# Fitting an antibody to a charged loop surface on aminoacrylate peracid reductase

This site on aminoacrylate peracid reductase, from Pseudomonadota, consists mostly of loops rich in aspartates, basic side chains and exposed backbone. Water already serves such groups well, so a binder must replace the hydrogen bonds it displaces, accommodate both kinds of charge and use what nonpolar surface it can find.

The target sequence is: MSIVRHESAGILSKAVEHGGLVHLAGIVADDWSQDAKGQTQQILAAIDALLAKCGSSKAKILSAVIWVSDIRYRAAMNEAWTAWADPKNLPARACIEAKLADPRALVEIMVVAAK

The binder is an antibody Fv, which starts as: VH: QVQLVQSGAEVKKPGSSVKVSCKASGYTSTGPHIEWVRQAPGQGLEWMGIISLLSGYADYNQRFKGRVTITADESTSTAYMELSSLRSEDTAVYYCARLGYIGKPSEGLWGQGTLVTVSS VL: DIVMTQTPLSLSVTPGQPASISCRSSQSLVSSNGKTYFHWYLQKPGQSPQLLIYEASKRASGVPDRFSGSGSGTDFTLKISRVEAEDVGVYYCMQPRRRTYTFGQGTKLEIK

A model of the two together, with the target as the first chain:
Amino acid sequence: MSIVRHESAGILSKAVEHGGLVHLAGIVADDWSQDAKGQTQQILAAIDALLAKCGSSKAKILSAVIWVSDIRYRAAMNEAWTAWADPKNLPARACIEAKLADPRALVEIMVVAAK
Amino acid sequence: QVQLVQSGAEVKKPGSSVKVSCKASGYTSTGPHIEWVRQAPGQGLEWMGIISLLSGYADYNQRFKGRVTITADESTSTAYMELSSLRSEDTAVYYCARLGYIGKPSEGLWGQGTLVTVSS
Amino acid sequence: DIVMTQTPLSLSVTPGQPASISCRSSQSLVSSNGKTYFHWYLQKPGQSPQLLIYEASKRASGVPDRFSGSGSGTDFTLKISRVEAEDVGVYYCMQPRRRTYTFGQGTKLEIK
């Protein structure tokens, strides 16, 4: 099977397709001036766009890893997640606290989806 | 309405440390960030670092690595910048600020500045 | 670090005349979201800096319309259509796209 790479720049590709799977890079918001809910909304919109480019959708997400820069952001992140998620097709999910590359980035999400 | 109020001017000897405070009044709890910028007499602006008042996560300009510690006290909405091993070239006005970013600028809010004079 | 280079470093202007200040960045300040991570600040004598223009072209609250910003990518310009006495001070460009965040050297505006 061939590997298909999307939006390759610098040191990564934002999406990689192989073997019936879509691997997304870890995604942070573009606008870090927003709170954790607003940053999560940007991330989820970007995930929707990247999955659609690969012929997938949020209903086909298999797993998600969510990093929050402080665990107290988890509730605000979950507000955006719960409003966005497909309740009939919930992914396996982990949410952990970790320092991100910039203190203004509050949330990062990386998903794997089926095609 | 957010205001940034800094501690008063200080005179320090070479080799000592200084700790400048910055109290954010009118602060909301959602992800507030305080940045530190200094300006030596007759010179331009130099970014020193950033901290989240909520999480205490700080990051620094590499030029100050090992000499600057930025901390926060969430209960008082106060950020602190400590500069150690002071040299005469550290004489400057030290500002705390919410620098403009993108989308919704934080009004470009700056503290009044704290003059730190390092003299022997 | 992204280097921000301002020209001129000093500008002396007759009141009522236009002024123009340029800033060049060593890297593009436009991200994948199409937004430009570039601001102008003014530091009036004896004051803290204040935000003048954000996102290259948007005036901050309370900034008179005689101030305008333009440019994208790496080349940016601040224009004052008619300089007034209250416009004296040092103008700084600044990029918040990548840490370390950096300022230009400053352009001192004086009245002739």

HC and LC mark the binder's heavy and light chains, each numbered sequentially rather than by an antibody scheme. Every structure and binding effect here comes from a computer prediction, and none is measured. Each substitution is made in, and compared with, the working design, meaning the best one so far.

## Design 1: HC Tyr57Arg

Put simply, HC Tyr57Arg is predicted to make the binder stick less tightly. This CDR-H2 tyrosine lies against target Lys99 and Pro103 and hydrogen-bonds to the Leu100 backbone. The arginine variant cannot be placed reliably, perhaps because a flexible chain replaces a flat packing surface.

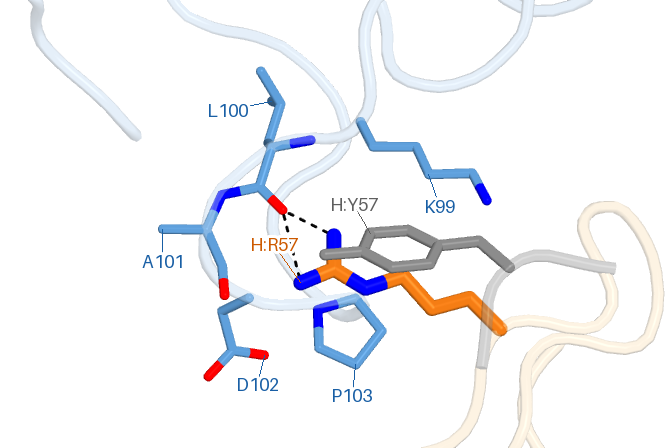
HC Tyr57Arg beside target Lys99 through Pro103, with the old side chain gray, the new one orange and target residues blue. Throughout, dashed lines are the polar contacts of just the one model drawn; some don't hold up in repeat predictions, and the text doesn't count them.

## Design 2: HC His33Asp

The modelled grip of the HC His33Asp variant loosens. In CDR-H1, histidine hydrogen-bonds to the backbone of target Pro103 and rests against both Pro103 and Arg104. No dependable pose emerges with aspartate, which probably lacks the necessary reach and cannot normally donate a side-chain hydrogen bond.

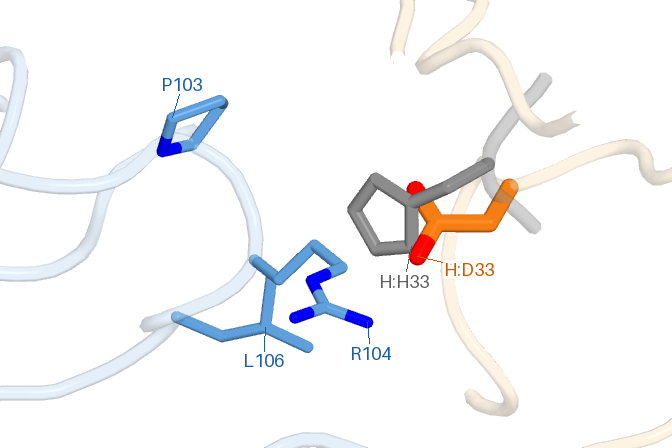
HC His33Asp near target Pro103, Arg104 and Leu106.

## Design 3: HC Leu54Ile

After HC Leu54Ile, the binder is expected to hold on about as tightly as the working design. This CDR-H2 residue keeps its backbone hydrogen bond to target Arg72 but loses its packing against Arg72 and Tyr73. The backbone bond may matter more than the exact side-chain shape. Leucine stays.

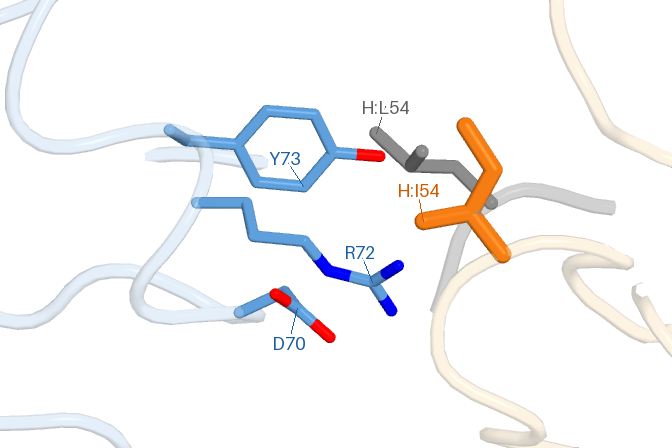
HC Leu54Ile with target Asp70, Arg72 and Tyr73.

## Design 4: HC Ile50Asp

With HC Ile50Asp, the computed complex seems more loosely bound. The CDR-H2 isoleucine covers parts of target Pro103 and Arg104. Aspartate might look like a natural partner for that arginine, but its placement is uncertain. Stripping water from a carboxylate may cost more here than any pairing returns.

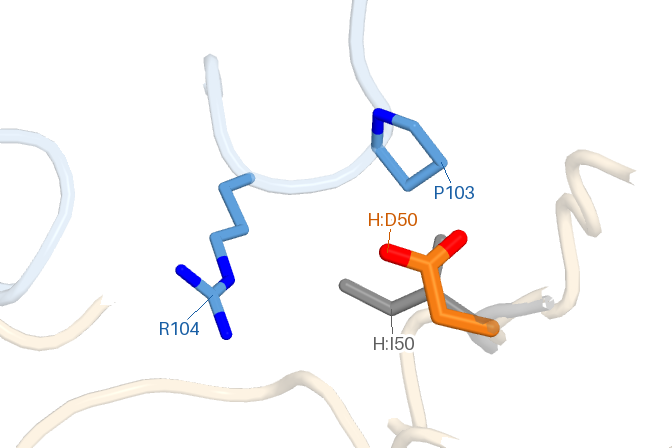
HC Ile50Asp laid onto the earlier design's pose, beside target Pro103 and Arg104.

## Design 5: HC Ser52Trp

The HC Ser52Trp substitution reduces predicted affinity. This CDR-H2 serine only grazes target Tyr73, and tryptophan yields no trustworthy arrangement. A light contact need not mean spare room, and the large indole may crowd its surroundings.

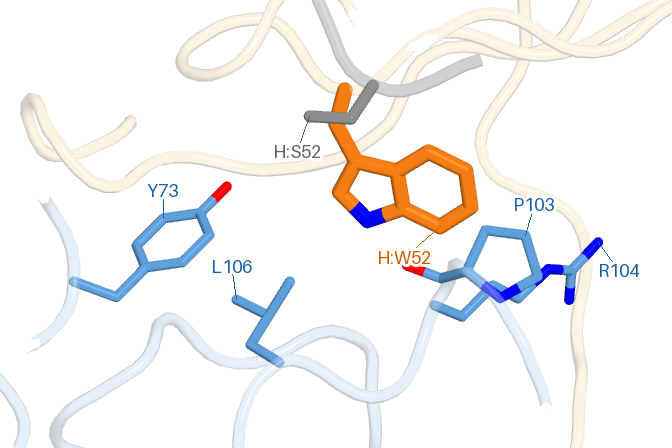
HC Ser52Trp among target Tyr73, Pro103, Arg104 and Leu106.

## Design 6: LC Tyr37Phe

LC Tyr37Phe makes the binder stick far more tightly in the prediction. Removing this CDR-L1 hydroxyl sacrifices a hydrogen bond to the backbone of target Asp30, which phenylalanine merely brushes.

Elsewhere, LC Tyr101 gains packing and a hydrogen bond with target Arg104, which loses its salt bridge to HC Glu35 and its packing with HC Tyr101. HC Ile50 leaves target Pro103, and HC Asp59 comes close to target Asp102. The benefit plausibly comes from this wider resettling, since the local change alone does not explain it. Phenylalanine enters the working design.

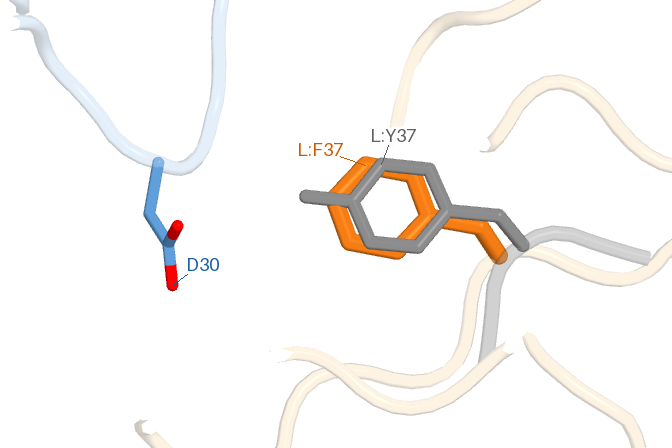
LC Tyr37Phe next to target Asp30.

## Design 7: HC Asp59Gln

The predicted grip of the HC Asp59Gln variant tightens. The CDR-H2 aspartate sits near target Asp102, placing two negative charges together. Glutamine keeps the packing against target Pro103 and adds a hydrogen bond to the Ala101 backbone. Both the relief of repulsion and the new bond probably help, and the substitution is carried forward.

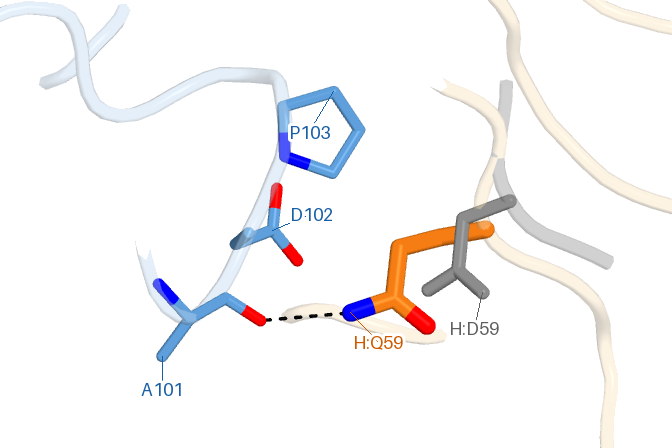
HC Asp59Gln alongside target Ala101, Asp102 and Pro103.

## Design 8: HC Gly100Leu

After HC Gly100Leu, the modelled binder holds on far more loosely than the working design. This CDR-H3 glycine hardly meets target Ser33, and the leucine variant has no convincing pose. The loop may need glycine's small size or its unusual backbone freedom.

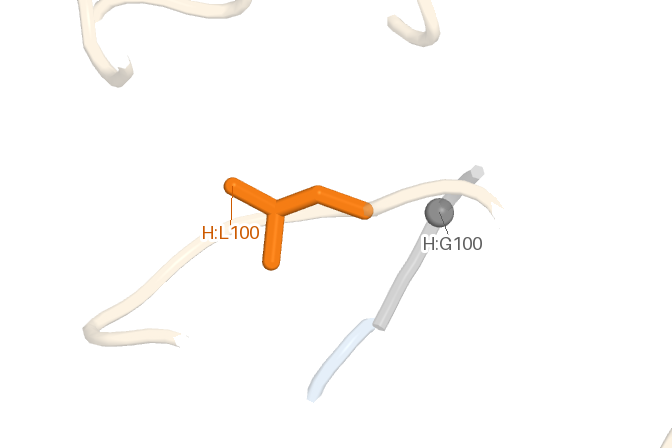
HC Gly100Leu laid onto the earlier design's pose, with no target residue close enough to draw.

## Design 9: LC Arg97Asn

With LC Arg97Asn, the predicted complex seems more loosely bound. The CDR-L3 arginine holds target Asp30 through a salt bridge and a hydrogen bond to its backbone, whereas short, neutral asparagine only skims target Arg104.

LC Ser32 and LC Asn33 also lose contacts with target Asp30 and Asp31. New contacts from LC Ser31, LC Lys35 and LC Arg98 to the same target loop apparently cannot compensate.

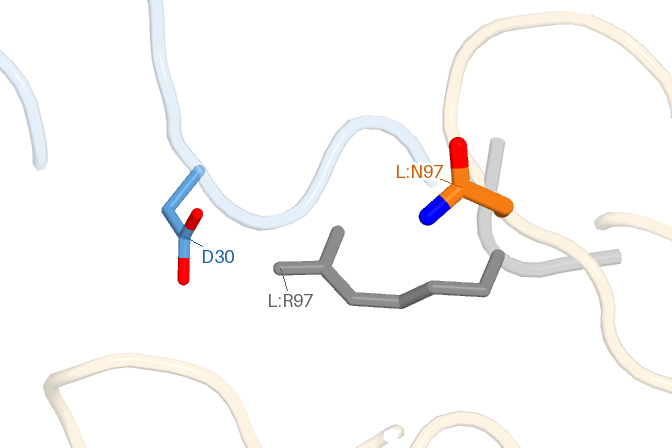
LC Arg97Asn beside target Asp30.

## Design 10: LC Arg99Thr

The LC Arg99Thr substitution lowers computed affinity. Both residues make a backbone hydrogen bond from CDR-L3 to target Arg104, and threonine adds packing against target Trp32. These contacts do not explain the decline, though losing positive charge near an aspartate-rich surface might.

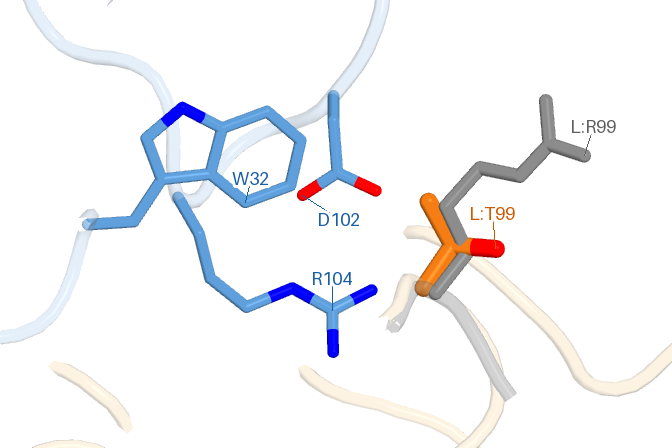
LC Arg99Thr with target Trp32, Asp102 and Arg104.

## Design 11: LC Arg99Lys

Put simply, LC Arg99Lys is expected to leave the binder sticking much as before. Like threonine, lysine keeps the backbone bond to target Arg104 and adds packing against Trp32. Their different outcomes therefore suggest that a long, positive side chain is what counts. Arginine stays.

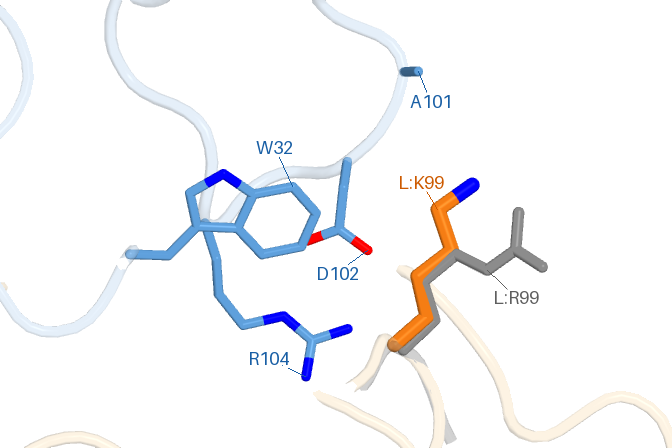
LC Arg99Lys with target Trp32, Ala101, Asp102 and Arg104.

## Design 12: HC Tyr57Arg in the updated background

The computed grip of this HC Tyr57Arg variant loosens. Tyrosine now spreads across target Lys99, Leu100, Asp102 and Pro103. Arginine retains the hydrogen bond to the Leu100 backbone and adds one to that of Ala101, but gives up packing against Leu100 and Asp102. LC Ser32 also loses its packing with target Asp30. The ring's broad coverage seems worth more than an extra hydrogen bond.

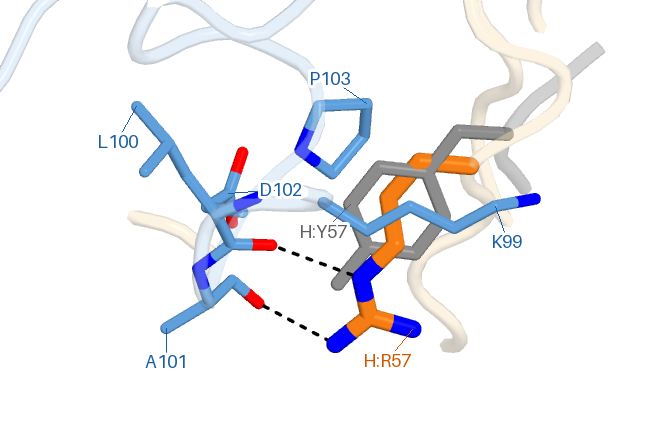
HC Tyr57Arg along target Lys99 through Pro103.

## Design 13: HC Ile50Glu

After HC Ile50Glu, the binder is predicted to hold on far more loosely than the working design. Isoleucine rests against target Arg104, while the glutamate variant cannot be positioned with confidence. Acids of both lengths have now fared poorly, suggesting that this position needs nonpolar contact despite the neighboring charge.

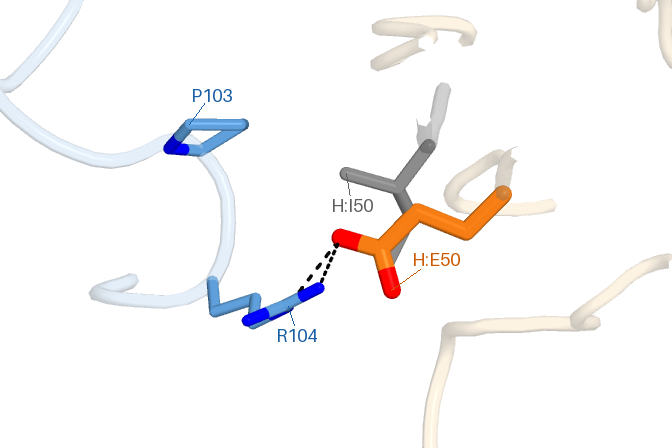
HC Ile50Glu near target Pro103 and Arg104.

## Design 14: HC Ser55Thr

With HC Ser55Thr, the modelled complex seems about as tightly bound. The CDR-H2 serine lightly touches target Ser69 and Asp70, and threonine packs against Asp70. An extra methyl group beside an acidic residue probably offers little, and serine stays.

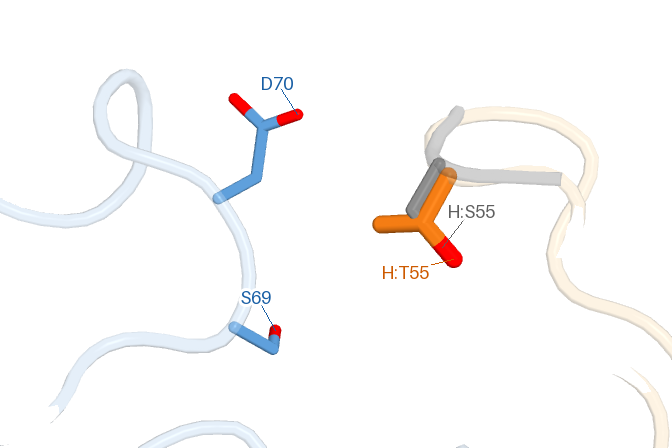
HC Ser55Thr beside target Ser69 and Asp70.

## Design 15: HC Gly100Thr

The HC Gly100Thr substitution sharply reduces predicted affinity. Glycine's faint touch on target Ser33 gives way to no consistent contact, and the binder shifts. HC Tyr101 and HC Ile102 gain contacts across target Asp31, Trp32 and Ser33, but LC Ser32 loses its hydrogen bonds to target Asp30, and HC Tyr57 leaves target Asp102. As with leucine, a side chain here may distort CDR-H3.

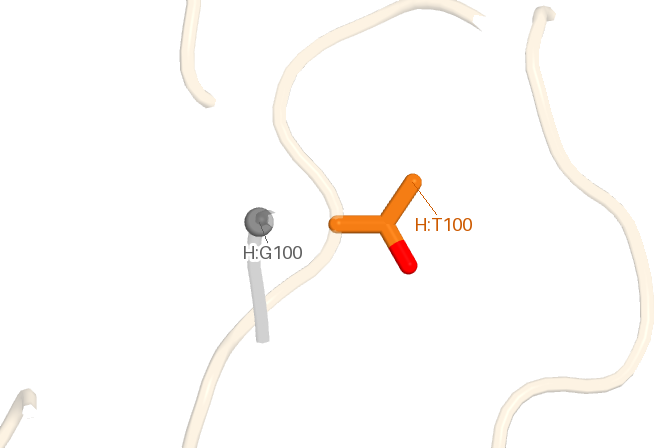
HC Gly100Thr, with no target residue near enough to show.

## Design 16: LC Phe37Tyr

LC Phe37Tyr makes the modelled binder stick far less tightly. Phenylalanine now packs against target Asp31, which the restored tyrosine scarcely reaches. LC Ser32 loses packing with target Asp30, LC Lys35 its hydrogen bond to target Ser33, and LC Arg97 its bond to the Asp30 backbone. The hydroxyl seems to keep the light chain from seating closely.

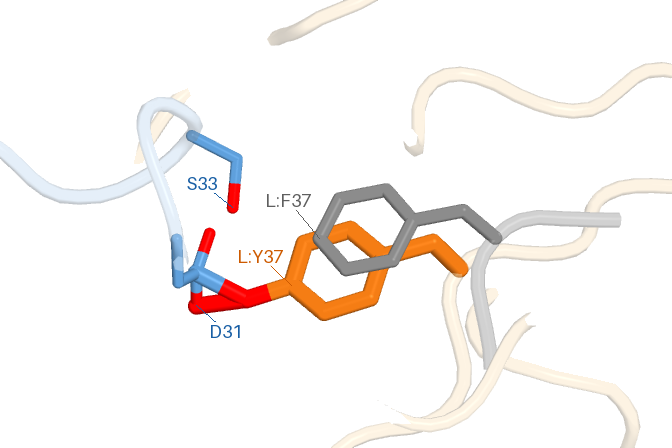
LC Phe37Tyr near target Asp31 and Ser33.

## Design 17: LC Arg98Thr

The predicted grip of the LC Arg98Thr variant is essentially unchanged. This CDR-L3 arginine only brushes target Asp30 and Arg104, and threonine retains the faint Arg104 contact. Its charge appears dispensable, but with no clear gain, arginine stays.

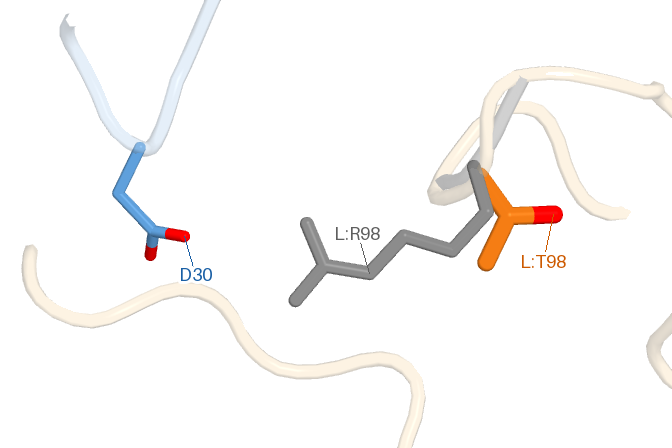
LC Arg98Thr with target Asp30.

## What this target wants from a binder

The best design combines LC Tyr37Phe and HC Asp59Gln. It is predicted to bind far better than the start, with moderate confidence in the modelled interface.

Its sequence is: VH: QVQLVQSGAEVKKPGSSVKVSCKASGYTSTGPHIEWVRQAPGQGLEWMGIISLLSGYAQYNQRFKGRVTITADESTSTAYMELSSLRSEDTAVYYCARLGYIGKPSEGLWGQGTLVTVSS VL: DIVMTQTPLSLSVTPGQPASISCRSSQSLVSSNGKTFFHWYLQKPGQSPQLLIYEASKRASGVPDRFSGSGSGTDFTLKISRVEAEDVGVYYCMQPRRRTYTFGQGTKLEIK

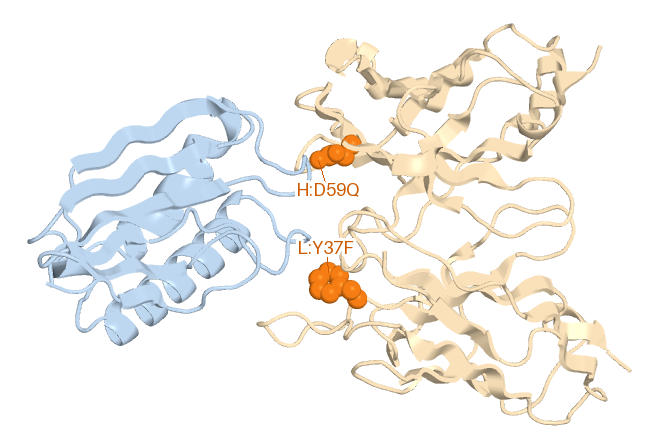
The final complex, with the target pale blue, the binder pale orange, and LC Tyr37Phe and HC Asp59Gln as orange spheres.

Against target Asp30 through Ser33, the predictions favor phenylalanine at LC 37, a salt-bridging arginine at LC 97 and, in support, hydrogen bonds from LC Ser32, Asn33 and Lys35. Along target Lys99 through Arg104, they favor the rings of HC Tyr57 and His33, nonpolar HC Ile50, neutral HC Gln59, and arginine or lysine at LC 99, with LC Tyr101 adding packing. HC Leu54 and Glu74 engage target Arg72.

The modelled interface tolerates the substitutions tried at HC 54, HC 55 and LC 98. It disfavors acids at HC 33, 50 and 59, tryptophan at HC 52, a hydroxyl on the LC 37 ring, and added bulk at HC Gly100. Overall, the predictions favor a close fit across both loops over any single extra hydrogen bond.